The target is a hemerythrin-like metal-binding protein from Rhodospirillales.

Target sequence: MIPRHAVIRWGEALLLGVGFVDHDHCEAVEMINRLAAATPPERLELTRTFTRHCVEHFAREEAMMVKTGFFALDPHRDEHRRVIAELEDVIRALEAGETCDEYFAVDLPQWFLEHRATMDYVTSGYALDHGWTE

Starting minibinder sequence: MSRRERVEEKLREFAEEARRLLEEGGEGYLEELVEAIEEYAEEAGSDPELLSELFRISLELIRKYVKDPRERVEVAAAVLRAIGREAKEALSR

Backbone model:
């Protein structure tokens, strides 16, 4: 039996220092790894669950951006909207019988790692500098 | 020319320079891009709206012109973190 390999390895290198962000990101990584390993029949429900997690996480992060006055709130929120729309498109494709293999194996993990390393890094750092304590 | 008109012109100048650097590449282009960010941020002062526009335009240009995913993450991280540093420094003034 060949052991499963995660497409994203969770670890200290991914931490941003904001408690809820790091917790939500850990759960997101677990879901992304499940989706990458999932068979096509499993993907629809798992994607719906992941989308709900993203909506809830984005709402918490956007509230932090508002409270701390994050200068780039608008472009970061726009990216959140784009990603949710993309997930909704993937859900429709899965409902139509597509498997979306490349999305789950490549595109989604790549997006998460890029988004965390860039927009979330700046957002979380700014929040900590402006008195966010969670 | 008003301060706002001057800063808007600087943003267009940044966008043109950034486009050339990202499209053509070359050794040291990222350092030049970060330098251009610092010049714009100095002219923009502490204005969060102007720094937000810099952030948005930089992201758009990077996505358009940096095709390799690994390079795109490296470039975007360097650029957006530089803007974040400028925003932090503006608050300290």

All structures and binding outcomes described here are computed predictions, not measurements.

## Variant 1: F55V+R72N+A77S

For binding to the target, F55V+R72N+A77S is predicted to be very harmful. In the starting binder, F55 lies against target F71, A72, P75 and M119, R72 forms a salt bridge with target E114, and A77 grazes target A117 and T118. The variant cannot be placed reliably on the target. Losing the ring or the charge could be responsible, but the three mutations are not separated here. The starting design remains the template, the best design so far, on which each new variant is built.

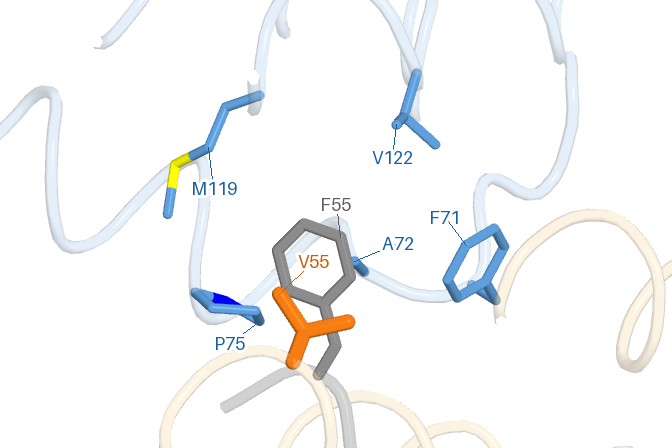
F55V, with the old side chain in gray, the new one in orange, and target F71, A72, P75, M119 and V122 in blue. Throughout, dashed lines are the polar contacts of just the one model drawn; the discussion ignores those that don't recur across predictions.

## Variant 2: F55I

F55I, applied alone, yields a much looser predicted binder. Again, no reliable binding arrangement emerges. Isoleucine is hydrophobic, but it is shorter than phenylalanine and branches close to the backbone. Hydrophobicity alone therefore seems insufficient here, and the reach of the flat ring probably matters. The template keeps F55.

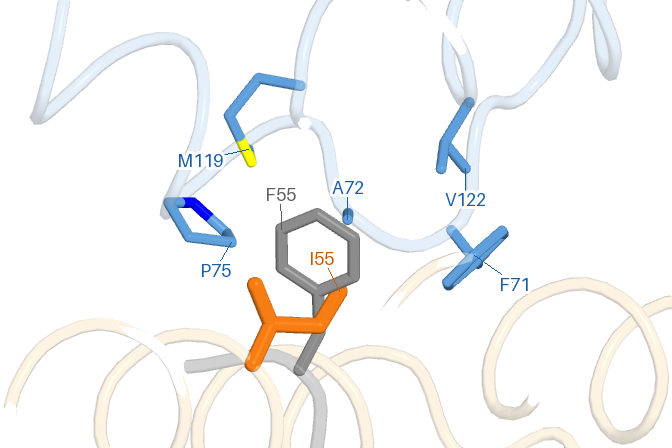
F55I beside target F71, A72, P75, M119 and V122.

## Variant 3: V73K

Variant V73K is predicted to be strongly affinity-lowering. Like the valine it replaces, the lysine rests against target E114, but it forms no salt bridge despite the opposite charges. Elsewhere, binder L91 loses its contact with target H130. A likely cost is that the lysine is partly shielded from water without gaining a charged partner. The mutation is dropped.

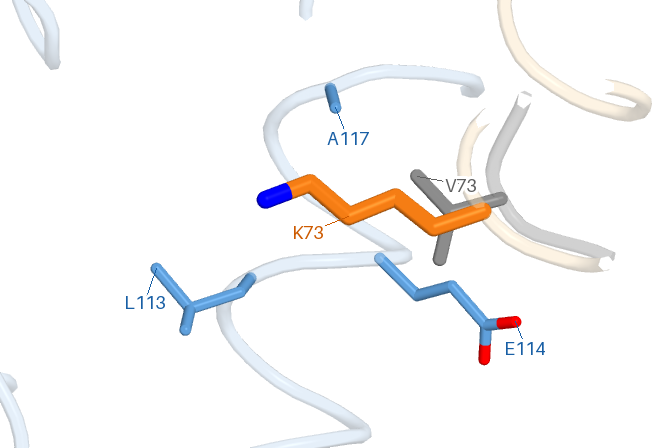
V73K with target L113, E114 and A117.

## Variant 4: P48K

The P48K variant is modelled as a stronger binder than the template. P48, in the binder's third helix, only brushes target F71, whereas K48 makes a hydrogen bond to the backbone of target G69. Binder L91 again loses target H130, so that loss alone is unlikely to explain the V73K result. The new bond plausibly accounts for the gain, and removing proline may also suit the helix. P48K enters the template.

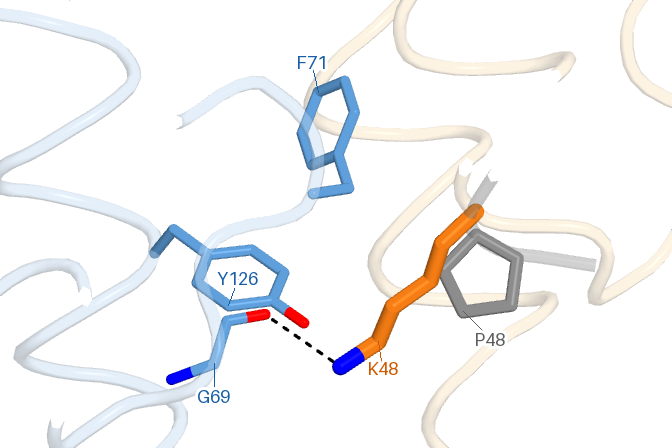
P48K near target G69, F71 and Y126.

## Variant 5: R56G

The binder with R56G is expected to bind the target less avidly than the template. R56 leans on target P75, which glycine, having no side chain, scarcely reaches. Binder R72 picks up packing against target E114, but this does not make up the difference. Glycine also tends to destabilize helices, so both packing and backbone rigidity may suffer. R56 stays.

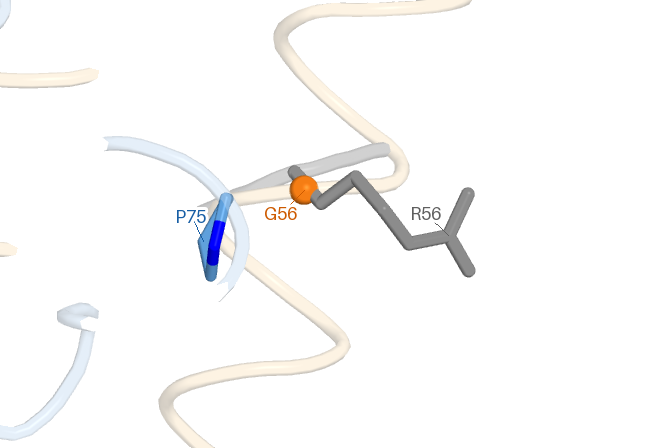
R56G next to target P75.

## Variant 6: R63I

For the R63I variant, the computed binding affinity declines sharply. Binder R63 has mixed surroundings: it forms a salt bridge with target E79 while lying near the positive charge of target R82. Isoleucine makes no lasting contact with the target. In this template, the salt bridge appears to be worth more than any relief from repulsion. R63 is retained.

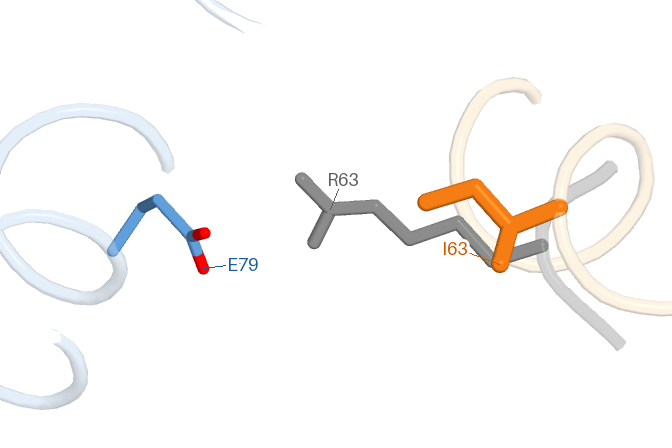
R63I and target E79.

## Variant 7: A76Y+L80I+A87M

For target binding, A76Y+L80I+A87M is predicted to be highly detrimental. All three positions lie in the binder's fourth helix. A76 and L80 lightly touch target T118, L80 also grazes target V122, and A87 sits against target F71. The variant has no dependable bound structure. Enlarging two alanines that face the target could crowd the interface, though no single mutation can be blamed. None is kept.

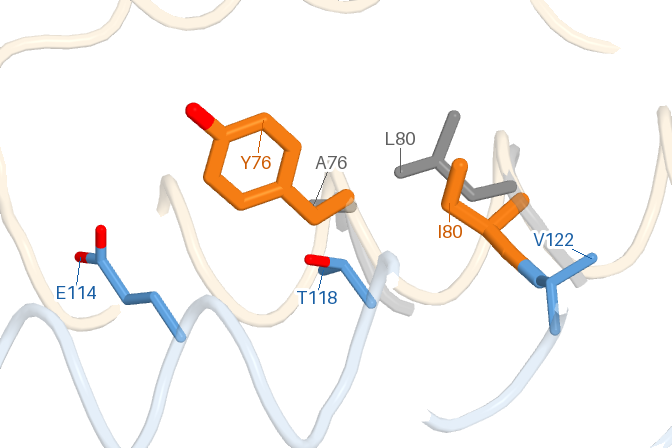
L80I and A76Y with target E114, T118 and V122.

## Variant 8: V73L

V73L, applied to the template, yields a tighter predicted binder. Leucine contacts target E114 just as valine does, so no new partner explains the gain. It may fit better along the nonpolar stem of the glutamate, and it generally favors helices more than valine does. Together with V73K, this suggests that a neighboring acid does not always call for a positive charge. V73L joins P48K in the template.

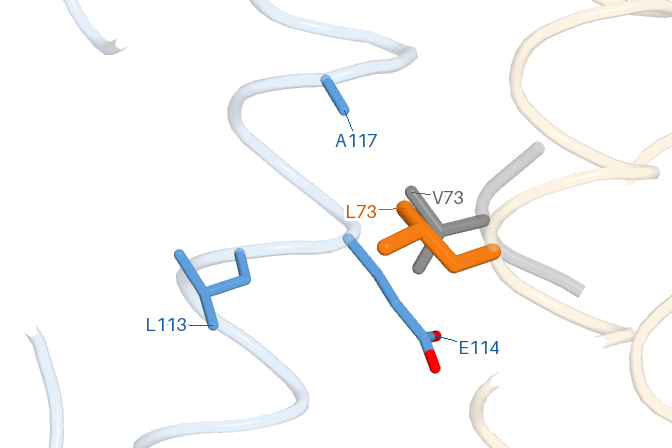
V73L beside target L113, E114 and A117.

## Variant 9: A87L

Variant A87L comes out of the prediction as severely affinity-lowering. The methyl group of binder A87 meets target F71, and with leucine there the binder finds no convincing position on the target. The space probably admits only a small side chain, which would also fit the earlier variant containing A87M. The template keeps A87.

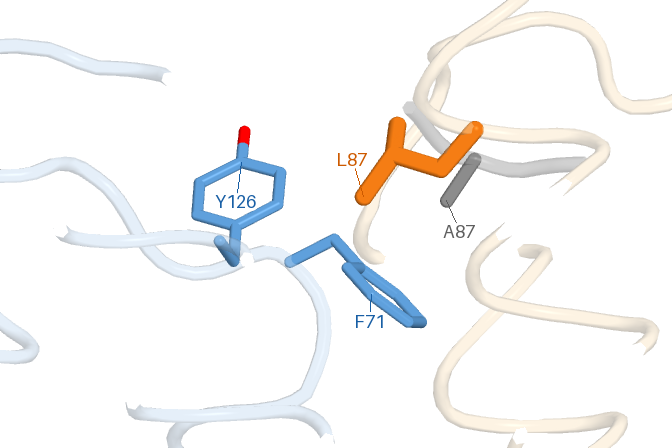
A87L, laid onto the earlier design's pose, with target F71 and Y126.

## Variant 10: R81W

The R81W variant is about the same as the template in predicted binding. Both residues hydrogen-bond to the backbone of target A117 and lie against target Y121. Tryptophan suits both roles, having an NH donor and a broad ring. It also removes a positive charge near target R116, without evident benefit, so that repulsion is probably minor. R81 remains.

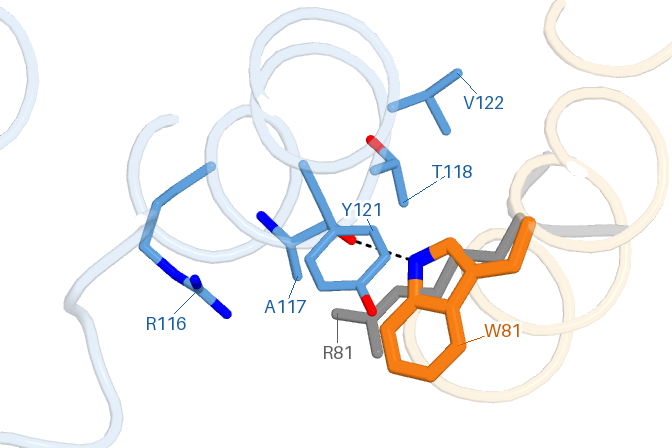
R81W among target R116, A117, T118, Y121 and V122.

## Variant 11: L59H

The binder with L59H should, by prediction, bind the target more avidly than the template. Leucine and histidine both rest on target M119 from the binder's third helix, so the contacts do not explain the difference. One possibility is that a polar ring preserves the packing while better suiting the nearby acid, target E79. L59H is carried forward.

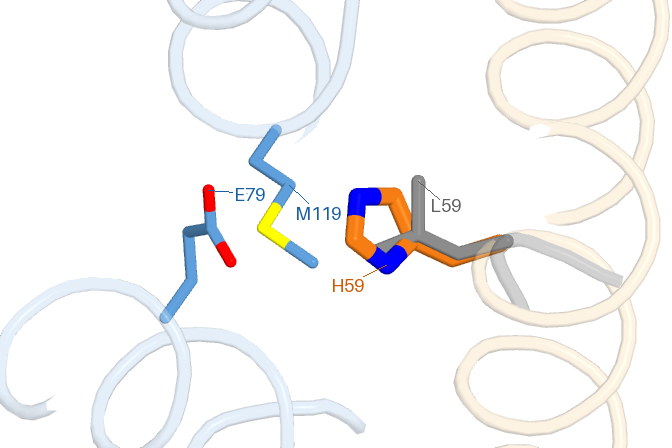
L59H with target E79 and M119.

## Variant 12: F55I

For F55I on the updated template, the predicted affinity falls steeply. This time a bound structure is available: I55 keeps the contacts with target F71, A72, P75 and M119 but misses V122, which F55 now reaches. Binder P69 gains a backbone hydrogen bond to target Q110, without rescuing the variant. Touching mostly the same residues is apparently no substitute for filling the space between them. F55 stays.

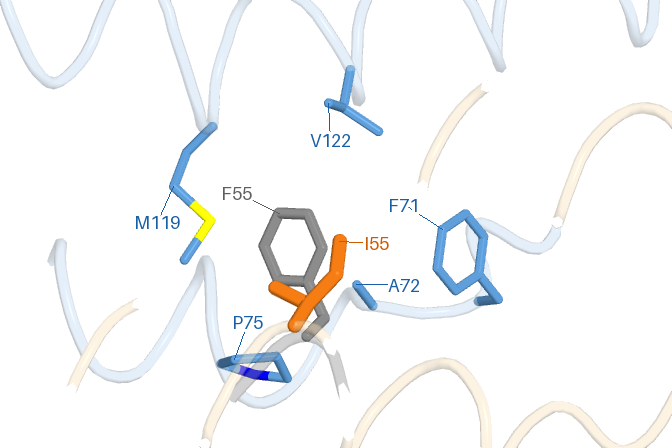
F55I on the updated template, with target F71, A72, P75, M119 and V122.

## Variant 13: R63L

R63L yields a binder predicted to be roughly equivalent to the template. Leucine makes no persistent target contact, just like isoleucine in the much weaker R63I variant. The template has changed since then, however: binder R63 is still near target R82 but no longer bridges to target E79. There may simply be less to lose, although leucine's greater preference for helices could also contribute. R63L is not adopted.

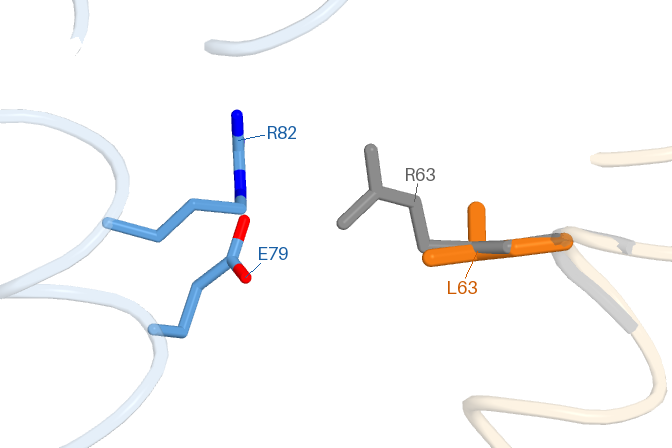
R63L near target E79 and R82.

## Variant 14: R72Y

Variant R72Y is predicted to be broadly affinity-preserving. The salt bridge from binder R72 to target E114 gives way to tyrosine packing against the same glutamate. The ring seems to compensate for the lost ion pair, suggesting that a positive charge is not essential here. The template keeps R72.

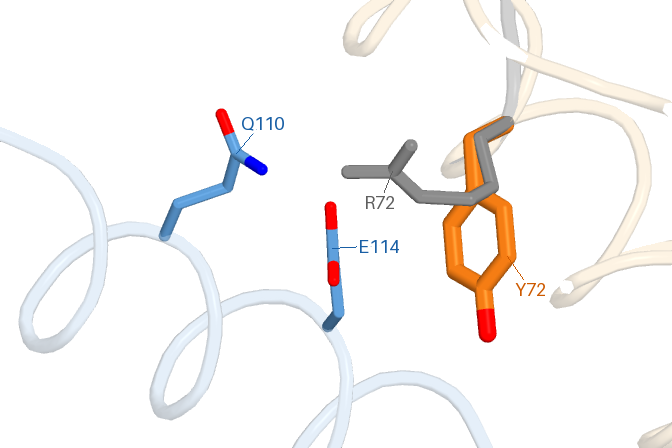
R72Y with target Q110 and E114.

## Variant 15: K48E+E53H+A82V

The K48E+E53H+A82V variant is modelled as a far weaker binder than the template. Binder E48 lies against target F71, but the hydrogen bond to the backbone of target G69 is gone, consistent with a carboxylate being unable to donate one. Binder L91 also loses target Y126, while binder R72 gains packing on target E114. Positions 53 and 82 have no stable target contact before or after. K48E is thus the natural suspect, but effects of the other two on the fold cannot be excluded. All three are discarded.

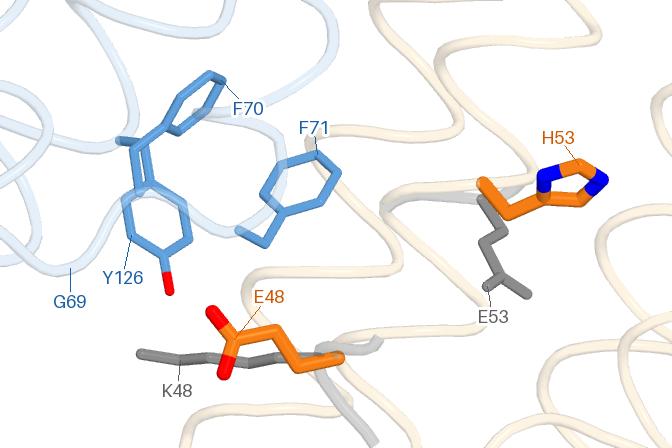
K48E and E53H with target G69, F70, F71 and Y126.

## Variant 16: K10I+A18V+P69G

For the K10I+A18V+P69G variant, the computed binding affinity improves. Binder P69 sits against target Q110, and the glycine replacing it makes a backbone hydrogen bond to that residue. Binder R72 also adds packing against target E114. Positions 10 and 18, in the first helix, make no sustained target contact in either design. Glycine may let the fourth helix settle differently, or the other mutations may steady the fold, so the credit belongs to the set. All three enter the template.

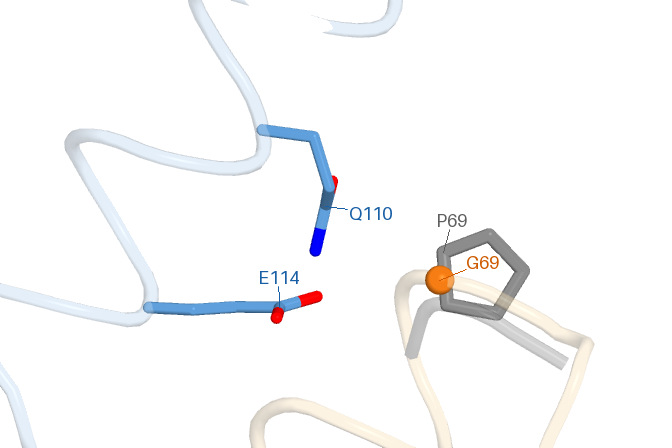
P69G beside target Q110 and E114.

## Variant 17: R72E+A77L+L80K

For binding to the target, R72E+A77L+L80K is predicted to be very damaging. Binder E72 still touches target E114, but the salt bridge becomes a pair of like charges. L77, like alanine before it, only skims target A117 and T118. K80 keeps leucine's contact with target T118 and adds M119, bringing a charge beside a nonpolar side chain. Binder G69 also loses its hydrogen bond to target Q110. Repulsion and charge burial are both plausible causes, and the template is unchanged.

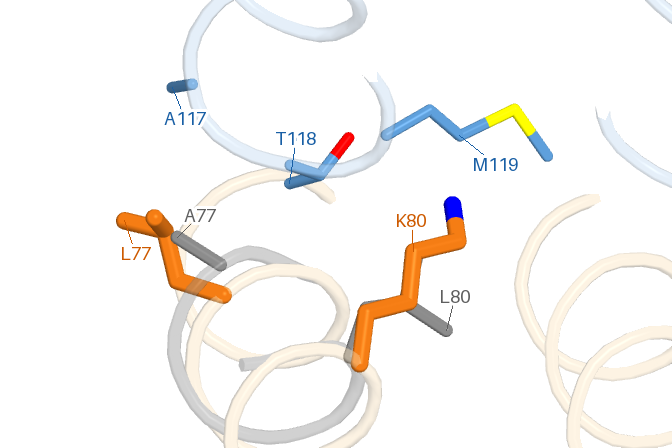
L80K and A77L with target A117, T118 and M119.

## Variant 18: L73I

L73I, applied to the template, yields a binder of similar predicted affinity. Both isomers contact target L113 and E114, so the position seems to accept either shape at this size. A salt bridge between binder R63 and target E79 reappears, with no clear net gain. L73 is kept.

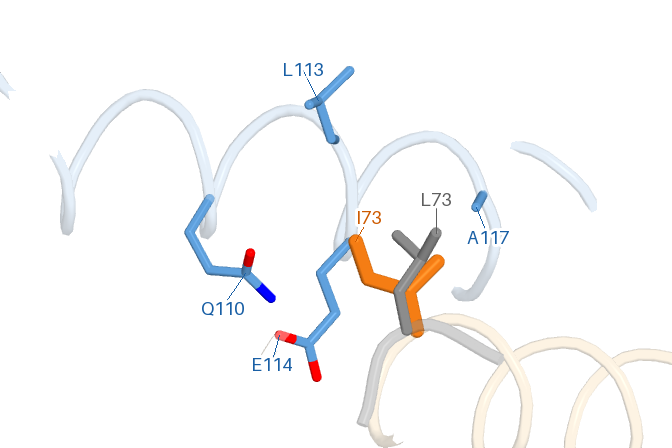
L73I with target Q110, L113, E114 and A117.

## The resulting design

The best design is variant 16, which carries K10I+A18V+P48K+L59H+P69G+V73L relative to the start. It is predicted to bind far better than the starting design, and its interface is modelled with confidence.

Final sequence: MSRRERVEEILREFAEEVRRLLEEGGEGYLEELVEAIEEYAEEAGSDKELLSELFRISHELIRKYVKDGRERLEVAAAVLRAIGREAKEALSR

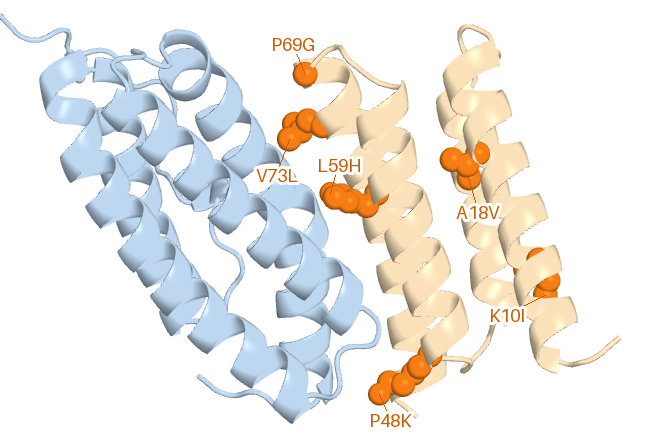
The whole final complex, with the target in pale blue, the binder in pale orange, and side chains that differ from the start as orange spheres.

## What this target wants from a binder

The predictions favor an interface carried by the binder's third and fourth helices. Binder F55 spreads its ring across target F71, A72, P75, M119 and V122, while binder K48, L51, I83 and the small A87 also surround target F71. Binder K48 and S52 add hydrogen bonds to the backbone of that target loop. Along the third helix, R56 meets target P75 and D78, and histidine is preferred to leucine at position 59, beside target E79 and M119.

On the fourth helix, the predictions favor leucine or isoleucine at 73, against target L113 and E114. They accept arginine or tyrosine at 72, facing target E114, and arginine or tryptophan at 81, facing target A117 and Y121. Glycine at binder position 69 is supported only in combination with K10I and A18V.

They disfavor smaller branched residues at binder position 55, glycine at 56, lysine at 73 and bulk at 87. Replacing R63 looks risky when it bridges to target E79. Acids at 48 or 72, tyrosine at 76 and lysine at 80 also merit caution, although the evidence against them comes only from combined mutations.